# Fitting a nanobody to the strands of an SCP2 domain

A single cysteine sits among the hydrophobic side chains and lysines of a patch of beta strands on the target, an SCP2 domain-containing protein from Bacillariaceae. A series of nanobody variants was ranked against this protein. The structures and outcomes here are all model predictions, so experiments might show different effects on binding.

Target sequence: MGPSAEDIVTAMHRAIKETPSLRSRFNAVVEFCLFDGSDVTKGKIDISKNKKGTSGKADLIASCDLSLFHKLLNKKITPQQAFMQGKLKIKGNMGLAMKLTLVLNATRKALQNENKVQRSKL

Starting nanobody: EVQLVESGGGLVQPGRSLTLSCAASGSIFDDDVLGWYRQAPGKQRELVAAIWHGFIHYADSVKGRFTISRDNAKNSIYLQMNSLRPEDTALYYCARHDVSGPPKIYWGQGTQVTVSS

The predicted pose of the binder on its target:
Amino acid sequence: MGPSAEDIVTAMHRAIKETPSLRSRFNAVVEFCLFDGSDVTKGKIDISKNKKGTSGKADLIASCDLSLFHKLLNKKITPQQAFMQGKLKIKGNMGLAMKLTLVLNATRKALQNENKVQRSKL
Amino acid sequence: EVQLVESGGGLVQPGRSLTLSCAASGSIFDDDVLGWYRQAPGKQRELVAAIWHGFIHYADSVKGRFTISRDNAKNSIYLQMNSLRPEDTALYYCARHDVSGPPKIYWGQGTQVTVSS
Repeated sequence: MGPSAEDIVTAMHRAIKETPSLRSRFNAVVEFCLFDGSDVTKGKIDISKNKKGTSGKADLIASCDLSLFHKLLNKKITPQQAFMQGKLKIKGNMGLAMKLTLVLNATRKALQNENKVQRSKL
Repeated sequence: EVQLVESGGGLVQPGRSLTLSCAASGSIFDDDVLGWYRQAPGKQRELVAAIWHGFIHYADSVKGRFTISRDNAKNSIYLQMNSLRPEDTALYYCARHDVSGPPKIYWGQGTQVTVSS
């Protein structure tokens, strides 16, 4: 019922444009996989201050089920809680895990803005 | 283009084990998502297991019974299938997910696993 993994990846890219402070506050390249039962969606997104691009190694590598990602977006579980429970798998600096809320909030706002635009054009 | 070749399928009795192998024609890397899918007659193809950067994901129906592994030196991944059940009967495919450009999945031709008395 929530957004698809592809919608989420698209929304993350829009979140960078729609939340100008995201690059300076998060400042990392993220690579991730979302598992949706029968499908896998992999994404890599440059949220670095210096716009390093995605050709090099990511600063944060993360993986979880799509259903867990929906709970993260809806604030039903924090990234730290999900990591400690083994539901969100992370490689990299744990300080970046604390900052994942910044990306989640910006992504949720981008998804909400898309819904508002669609409704306003009726 | 990397080609994938599965082997190790066969006919087995319930409760027995099989090991599937998948050989890639070129190098495989940790940032490739490699996996096993299966398709039973009349059903859609479903993910069974995947490995990415050492992270492993299993379908709920196979957790505790199946084990995926990889050997980068041999450009291969494996699926150890224990405690096989008739509902595991399917054509099993190895897959490589490439997201360096537009998303694309490279499929093997499949190996049949039949679990029957």

Numbering is sequential along each chain and follows no antibody scheme. At the start, the binder's CDR2 loop lay against that cysteine, Cys33, and the neighbouring strands, while CDR1 and CDR3 reached the target's Val40 and Lys42. Each step made one or two replacements in the parent sequence, meaning the best design so far, and was compared with it.

Step 1. Methionine in place of Trp52 and isoleucine in place of His53, both in CDR2, gave a variant expected to be a much weaker binder. The tryptophan had spanned the target's Glu31, Phe32, Cys33, Lys42, Ile61 and Ser63, while the histidine met Ile61 and Lys91. No reliable binding position emerged, perhaps because the new side chains could not cover the same surface.

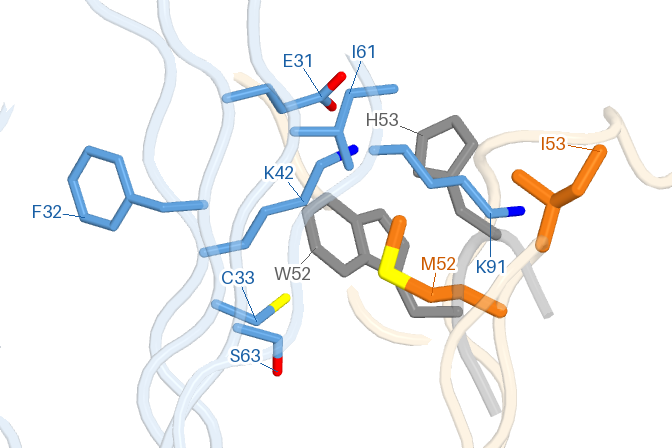
Methionine and isoleucine in place of Trp52 and His53 are laid onto the parent's pose near target Cys33, Ile61 and Lys91, with old side chains gray, new ones orange and target residues blue. These views use one predicted model apiece and draw its polar contacts as dashes; a bond that most other predictions lack is treated as absent in the text.

Step 2. Threonine in place of Ile56, in CDR2, was far superior by the score and entered the parent sequence. Both residues made a backbone hydrogen bond to the target's Lys89, so the local contact did not explain the gain. Elsewhere, the binder's Tyr37 and Leu47 gained hydrogen bonds to target Ser38, and its Ala50 met target Phe35, suggesting a better seating overall.

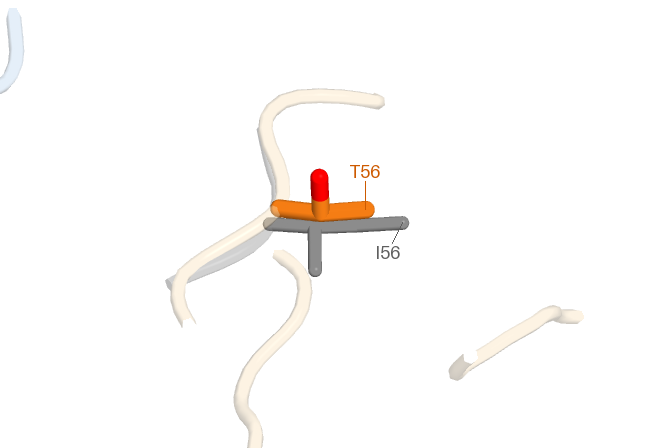
Threonine in place of Ile56 is shown with no target residue close enough to draw.

Step 3. With tryptophan in place of Val33 in CDR1 and arginine in place of His57 in CDR2, much weaker binding was predicted. The old residues had rested on the target's Val40 and Phe35, respectively, and the variant could not be placed with confidence. Extra bulk or charge may have suited this hydrophobic patch poorly.

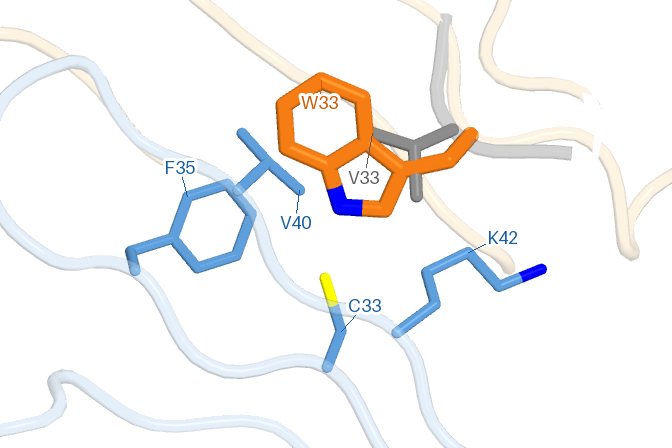
Tryptophan in place of Val33 is laid onto the parent's pose near target Phe35 and Val40.

Step 4. Valine in place of Phe55, in CDR2, was far inferior by the score. The ring had bridged two target strands, Ile61 to Ser63 and Lys89 to Lys91. Valine reached only Lys89 and Lys91, which suggested that a hydrophobic side chain here also needed enough length to span both strands.

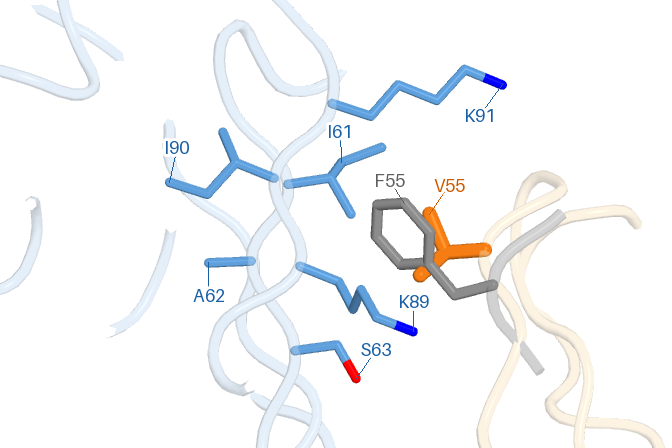
Valine in place of Phe55 appears with target Ile61 to Ser63 and Lys89 to Lys91.

Step 5. Histidine in place of Trp52 was expected to make a far weaker binder. The nanobody adopted a different pose, with the histidine against the target's Met98 and away from the patch around Cys33. As a lone replacement, it implied that tryptophan's broad double ring anchored the loop in a way that a smaller, more polar ring could not.

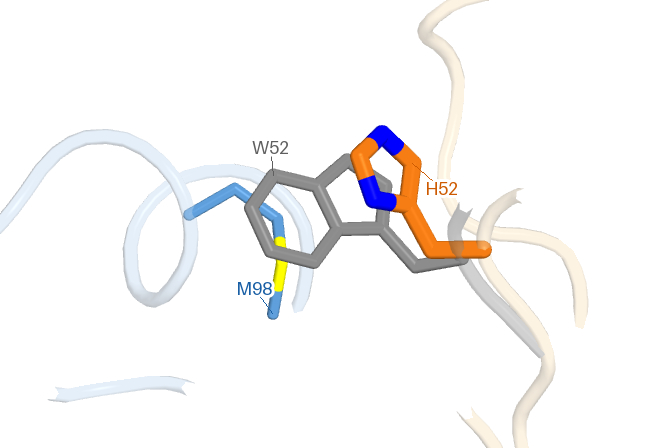
Histidine in place of Trp52 appears near target Met98, with the old binder laid onto the new pose.

Step 6. Tyrosines in place of both Phe55 and Thr56 left the design far inferior by the score. It had no dependable pose, whereas the parent had bridged two strands and hydrogen-bonded to the target's Lys89. Either burying a hydroxyl at position 55 or fitting a large ring at 56 could have been costly.

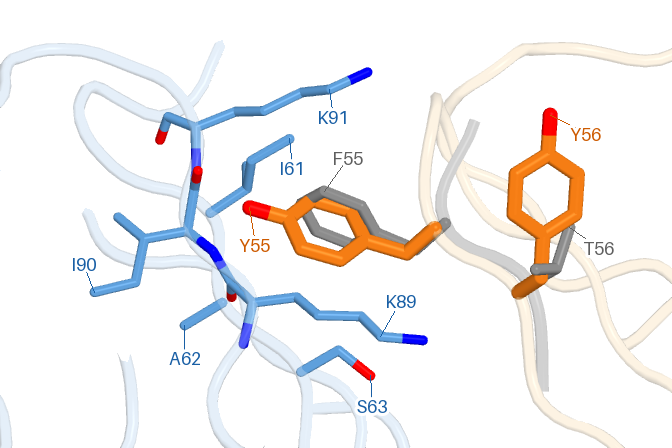
Tyrosines in place of Phe55 and Thr56 are laid onto the parent's pose near target Ile61 and Lys89.

Step 7. Leucine in place of Ala50, in CDR2, scored about level, and the parent sequence stayed as it was. Both side chains leaned on the target's Phe35. The binder's Val99 gained contact with target Val40, but the framework's hydrogen bonds to target Ser38 disappeared, so gains and losses may have cancelled.

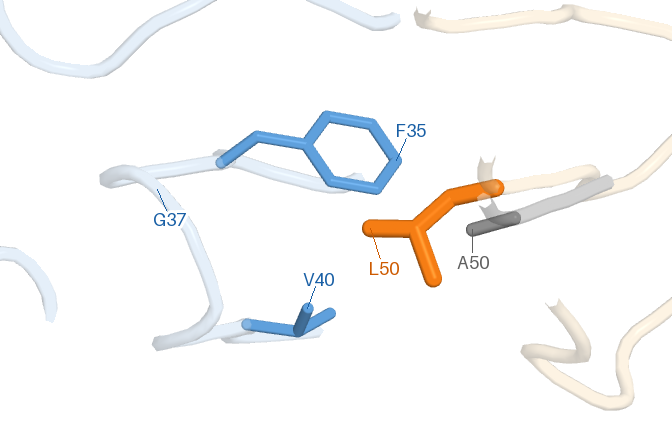
Leucine in place of Ala50 is shown with target Phe35, Gly37 and Val40.

Step 8. Glutamate in place of Gly54 and leucine in place of Phe55 produced what was expected to be a stronger binder, and both were carried forward. Glycine had only grazed the target's Lys91, whereas glutamate formed a salt bridge with it. Leucine covered less than phenylalanine but, unlike valine, reached both target strands. The binder's Asp31 also gained a salt bridge to target Lys42. Charge pairing plausibly outweighed the lost packing, though neither replacement was tested alone.

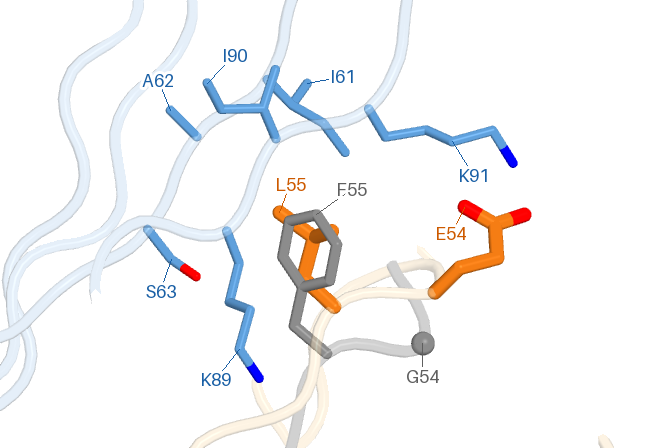
Glutamate and leucine in place of Gly54 and Phe55 appear with target Ile61, Ala62, Lys89 and Lys91.

Step 9. Glutamine in place of Asp31, in CDR1, together with tryptophan in place of His53, was far inferior by the score. The aspartate had paired with the target's Lys42, and the histidine had lain against its Ile61. No convincing complex formed, leaving lost charge and crowding as possible causes.

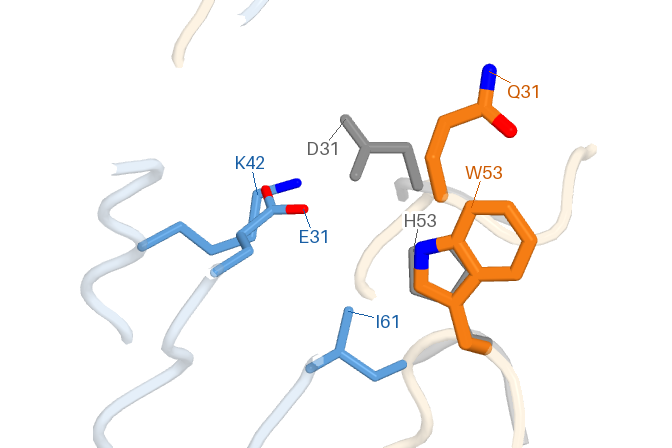
Glutamine and tryptophan in place of Asp31 and His53 are laid onto the parent's pose near target Glu31, Lys42 and Ile61.

Step 10. The variant with alanine in place of Glu54 and tryptophan in place of His97, in CDR3, was expected to bind much more weakly. Its position on the target was uncertain. Alanine could not keep the salt bridge to target Lys91, and tryptophan may have been too large where histidine had touched target Val40.

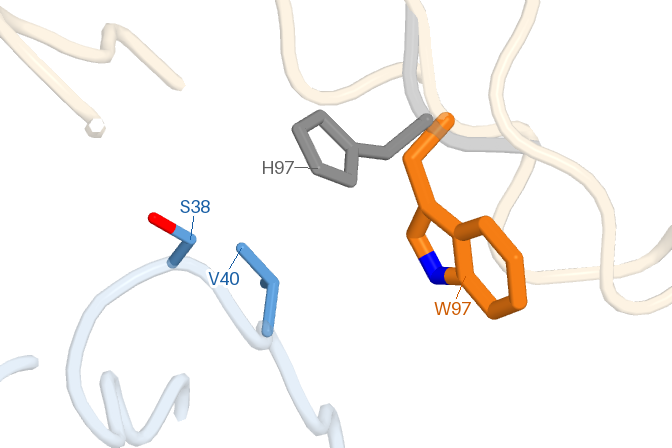
Tryptophan in place of His97 is laid onto the parent's pose near target Ser38 and Val40.

Step 11. Glycine in place of Thr56 and phenylalanine in place of His57 proved far inferior by the score. The histidine had touched the target's Phe35 and hydrogen-bonded to its Asp65. In a different pose, phenylalanine lay among target residues including Phe83, Met94 and Met98, while glycine held no lasting contact. A looser, greasier loop may have favored this other surface.

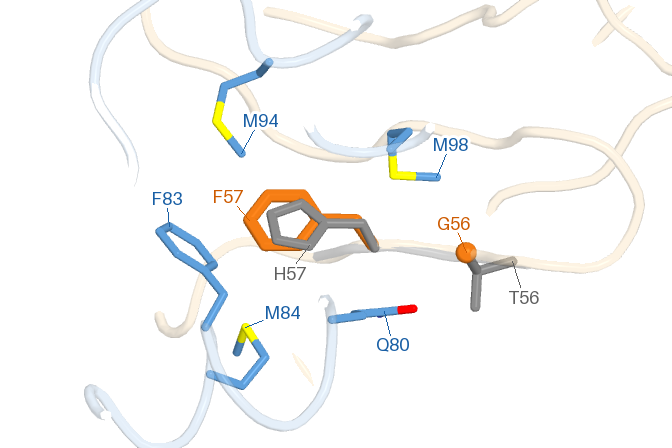
Glycine and phenylalanine in place of Thr56 and His57 appear with target Phe83, Met94 and Met98, with the old binder laid onto the new pose.

Step 12. Phenylalanines in place of both Leu55 and CDR3's Val99 were superior by the score, and this variant became the parent sequence. The ring at 55 recovered the target's Ser63, Ile90 and Lys91. At 99, valine had reached only target Lys42, while phenylalanine also covered Val40 and Thr41. Broader packing probably helped, although the two contributions could not be separated.

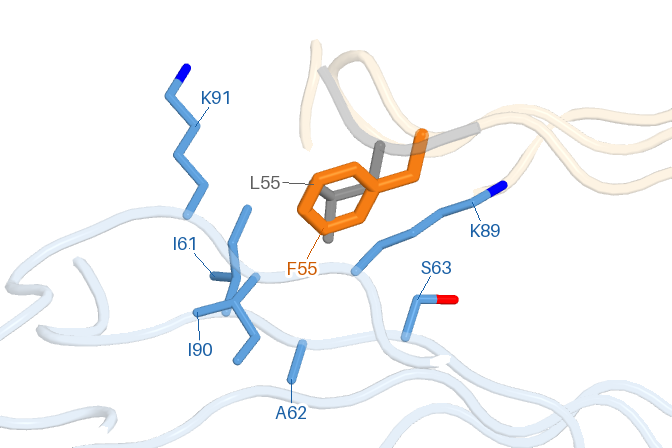
Phenylalanine in place of Leu55 is shown with target Ile61 to Ser63 and Lys89 to Lys91.

Step 13. With leucine in place of Asp31 and arginine in place of His97, a weaker binder was expected. Leucine removed a like charge near the target's Glu31 but gave up the salt bridge and backbone hydrogen bond to its Lys42. Arginine kept contact with target Val40 and added a hydrogen bond to the Ser38 backbone, apparently too little to compensate.

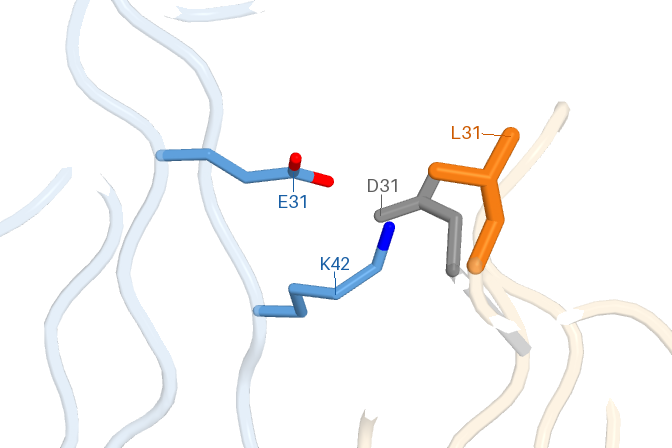
Leucine in place of Asp31 appears with target Glu31 and Lys42.

Step 14. Glutamine in place of His53 and glycine in place of Glu54 were inferior by the score. Glutamine still lay against the target's Ile61 and added a backbone hydrogen bond to its Lys91, but glycine hardly reached that lysine. The lost salt bridge was a likely cause, consistent with step 8, though the paired replacement left this unproven.

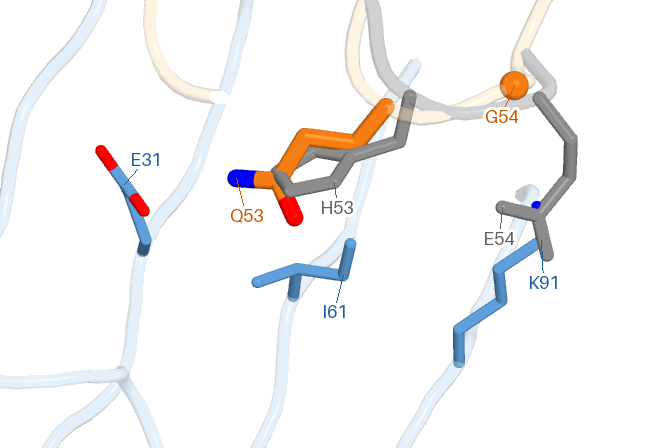
Glutamine and glycine in place of His53 and Glu54 are shown with target Glu31, Ile61 and Lys91.

Step 15. Methionine in place of His57 and glutamine in place of Phe99 were predicted to weaken binding greatly. The two rings had covered the target's Phe35 and Val40 to Lys42. The nanobody relocated, putting methionine near target Phe83 and Met98, and glutamine near target Phe26 and Lys99. Losing one or both rings may have loosened the original fit.

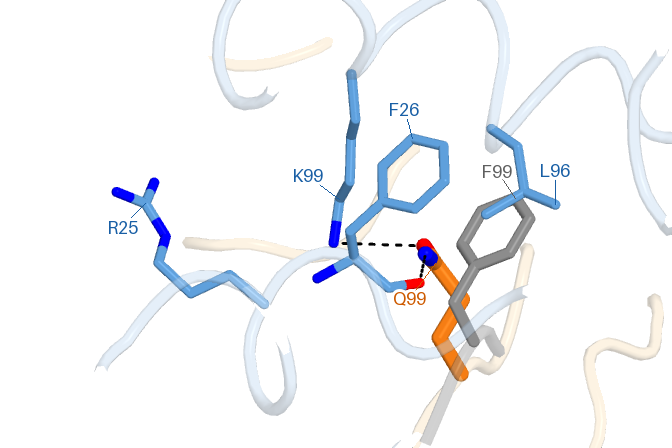
Glutamine in place of Phe99 appears with target Phe26, Leu96 and Lys99, with the old binder laid onto the new pose.

Step 16. Alanine in place of Trp52 and leucine in place of Phe55 were far inferior by the score. Leucine kept most of the ring's contacts, but alanine merely brushed the target's Cys33. Since leucine had been tolerated in step 8, the missing tryptophan was the likelier cause.

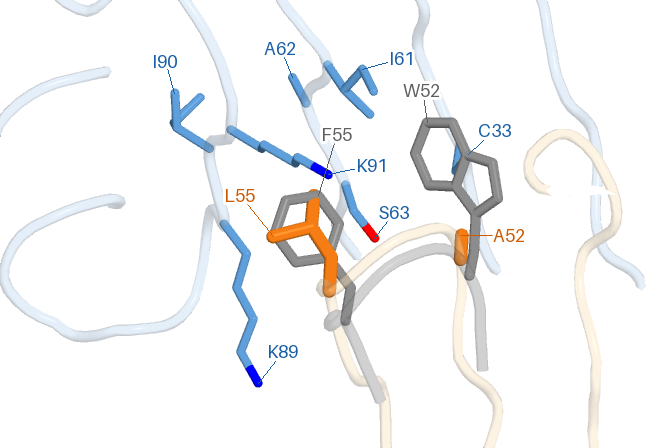
Alanine and leucine in place of Trp52 and Phe55 are shown with target Cys33, Ile61 and Lys91.

Step 17. Glutamate in place of Phe55 and glutamine in place of Phe99 yielded a design expected to be a much weaker binder. Both rings had lain along target strands, and their polar substitutes gave no trustworthy pose. Despite the nearby lysines, position 55 probably suited a side chain that could pack against their carbon stems better than one that offered an opposite charge.

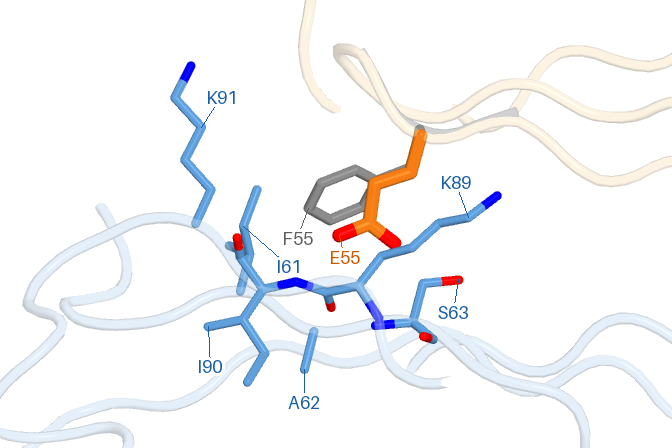
Glutamate in place of Phe55 is laid onto the parent's pose near target Ile61, Lys89 and Lys91.

The best design overall came from step 12. It carried glutamate in place of Gly54, threonine in place of Ile56 and phenylalanine in place of Val99. It was far superior to the start by the score, and its interface was predicted with confidence.

Final nanobody: EVQLVESGGGLVQPGRSLTLSCAASGSIFDDDVLGWYRQAPGKQRELVAAIWHEFTHYADSVKGRFTISRDNAKNSIYLQMNSLRPEDTALYYCARHDFSGPPKIYWGQGTQVTVSS

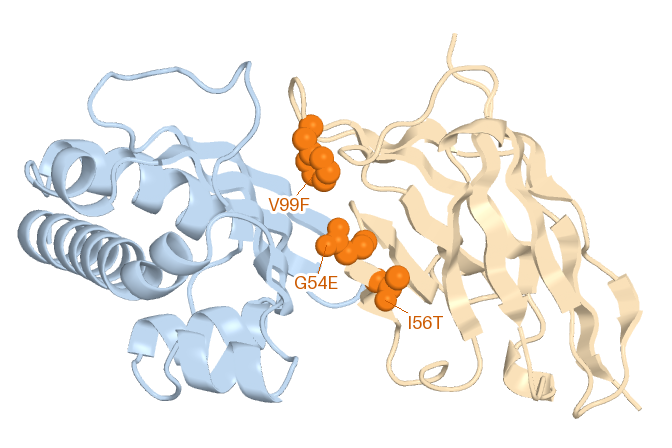
The whole final complex is shown with the target pale blue, the binder pale orange and the side chains that differ from the start as orange spheres.

Against this target, the predictions favored an interface carried by two CDR2 rings: Trp52 over the target's Cys33 and its neighbours, and Phe55 across the target strands bearing Ile61 and Lys89. Leucine was a workable substitute at 55 alongside Glu54, and threonine was much preferred to isoleucine at 56. Around this core, the favored design paired the binder's acidic Glu54 and Asp31 with the target's Lys91 and Lys42. It also laid binder His57 on target Phe35 and binder Phe99 along target Val40 to Lys42, although the evidence for these surrounding positions came from paired replacements.

The predictions argued most clearly against shrinking Trp52 or cutting position 55 down to valine. They also disfavored combinations that made 55 or 99 polar, removed either acid, replaced His57, or put tryptophan at 33, 53 or 97.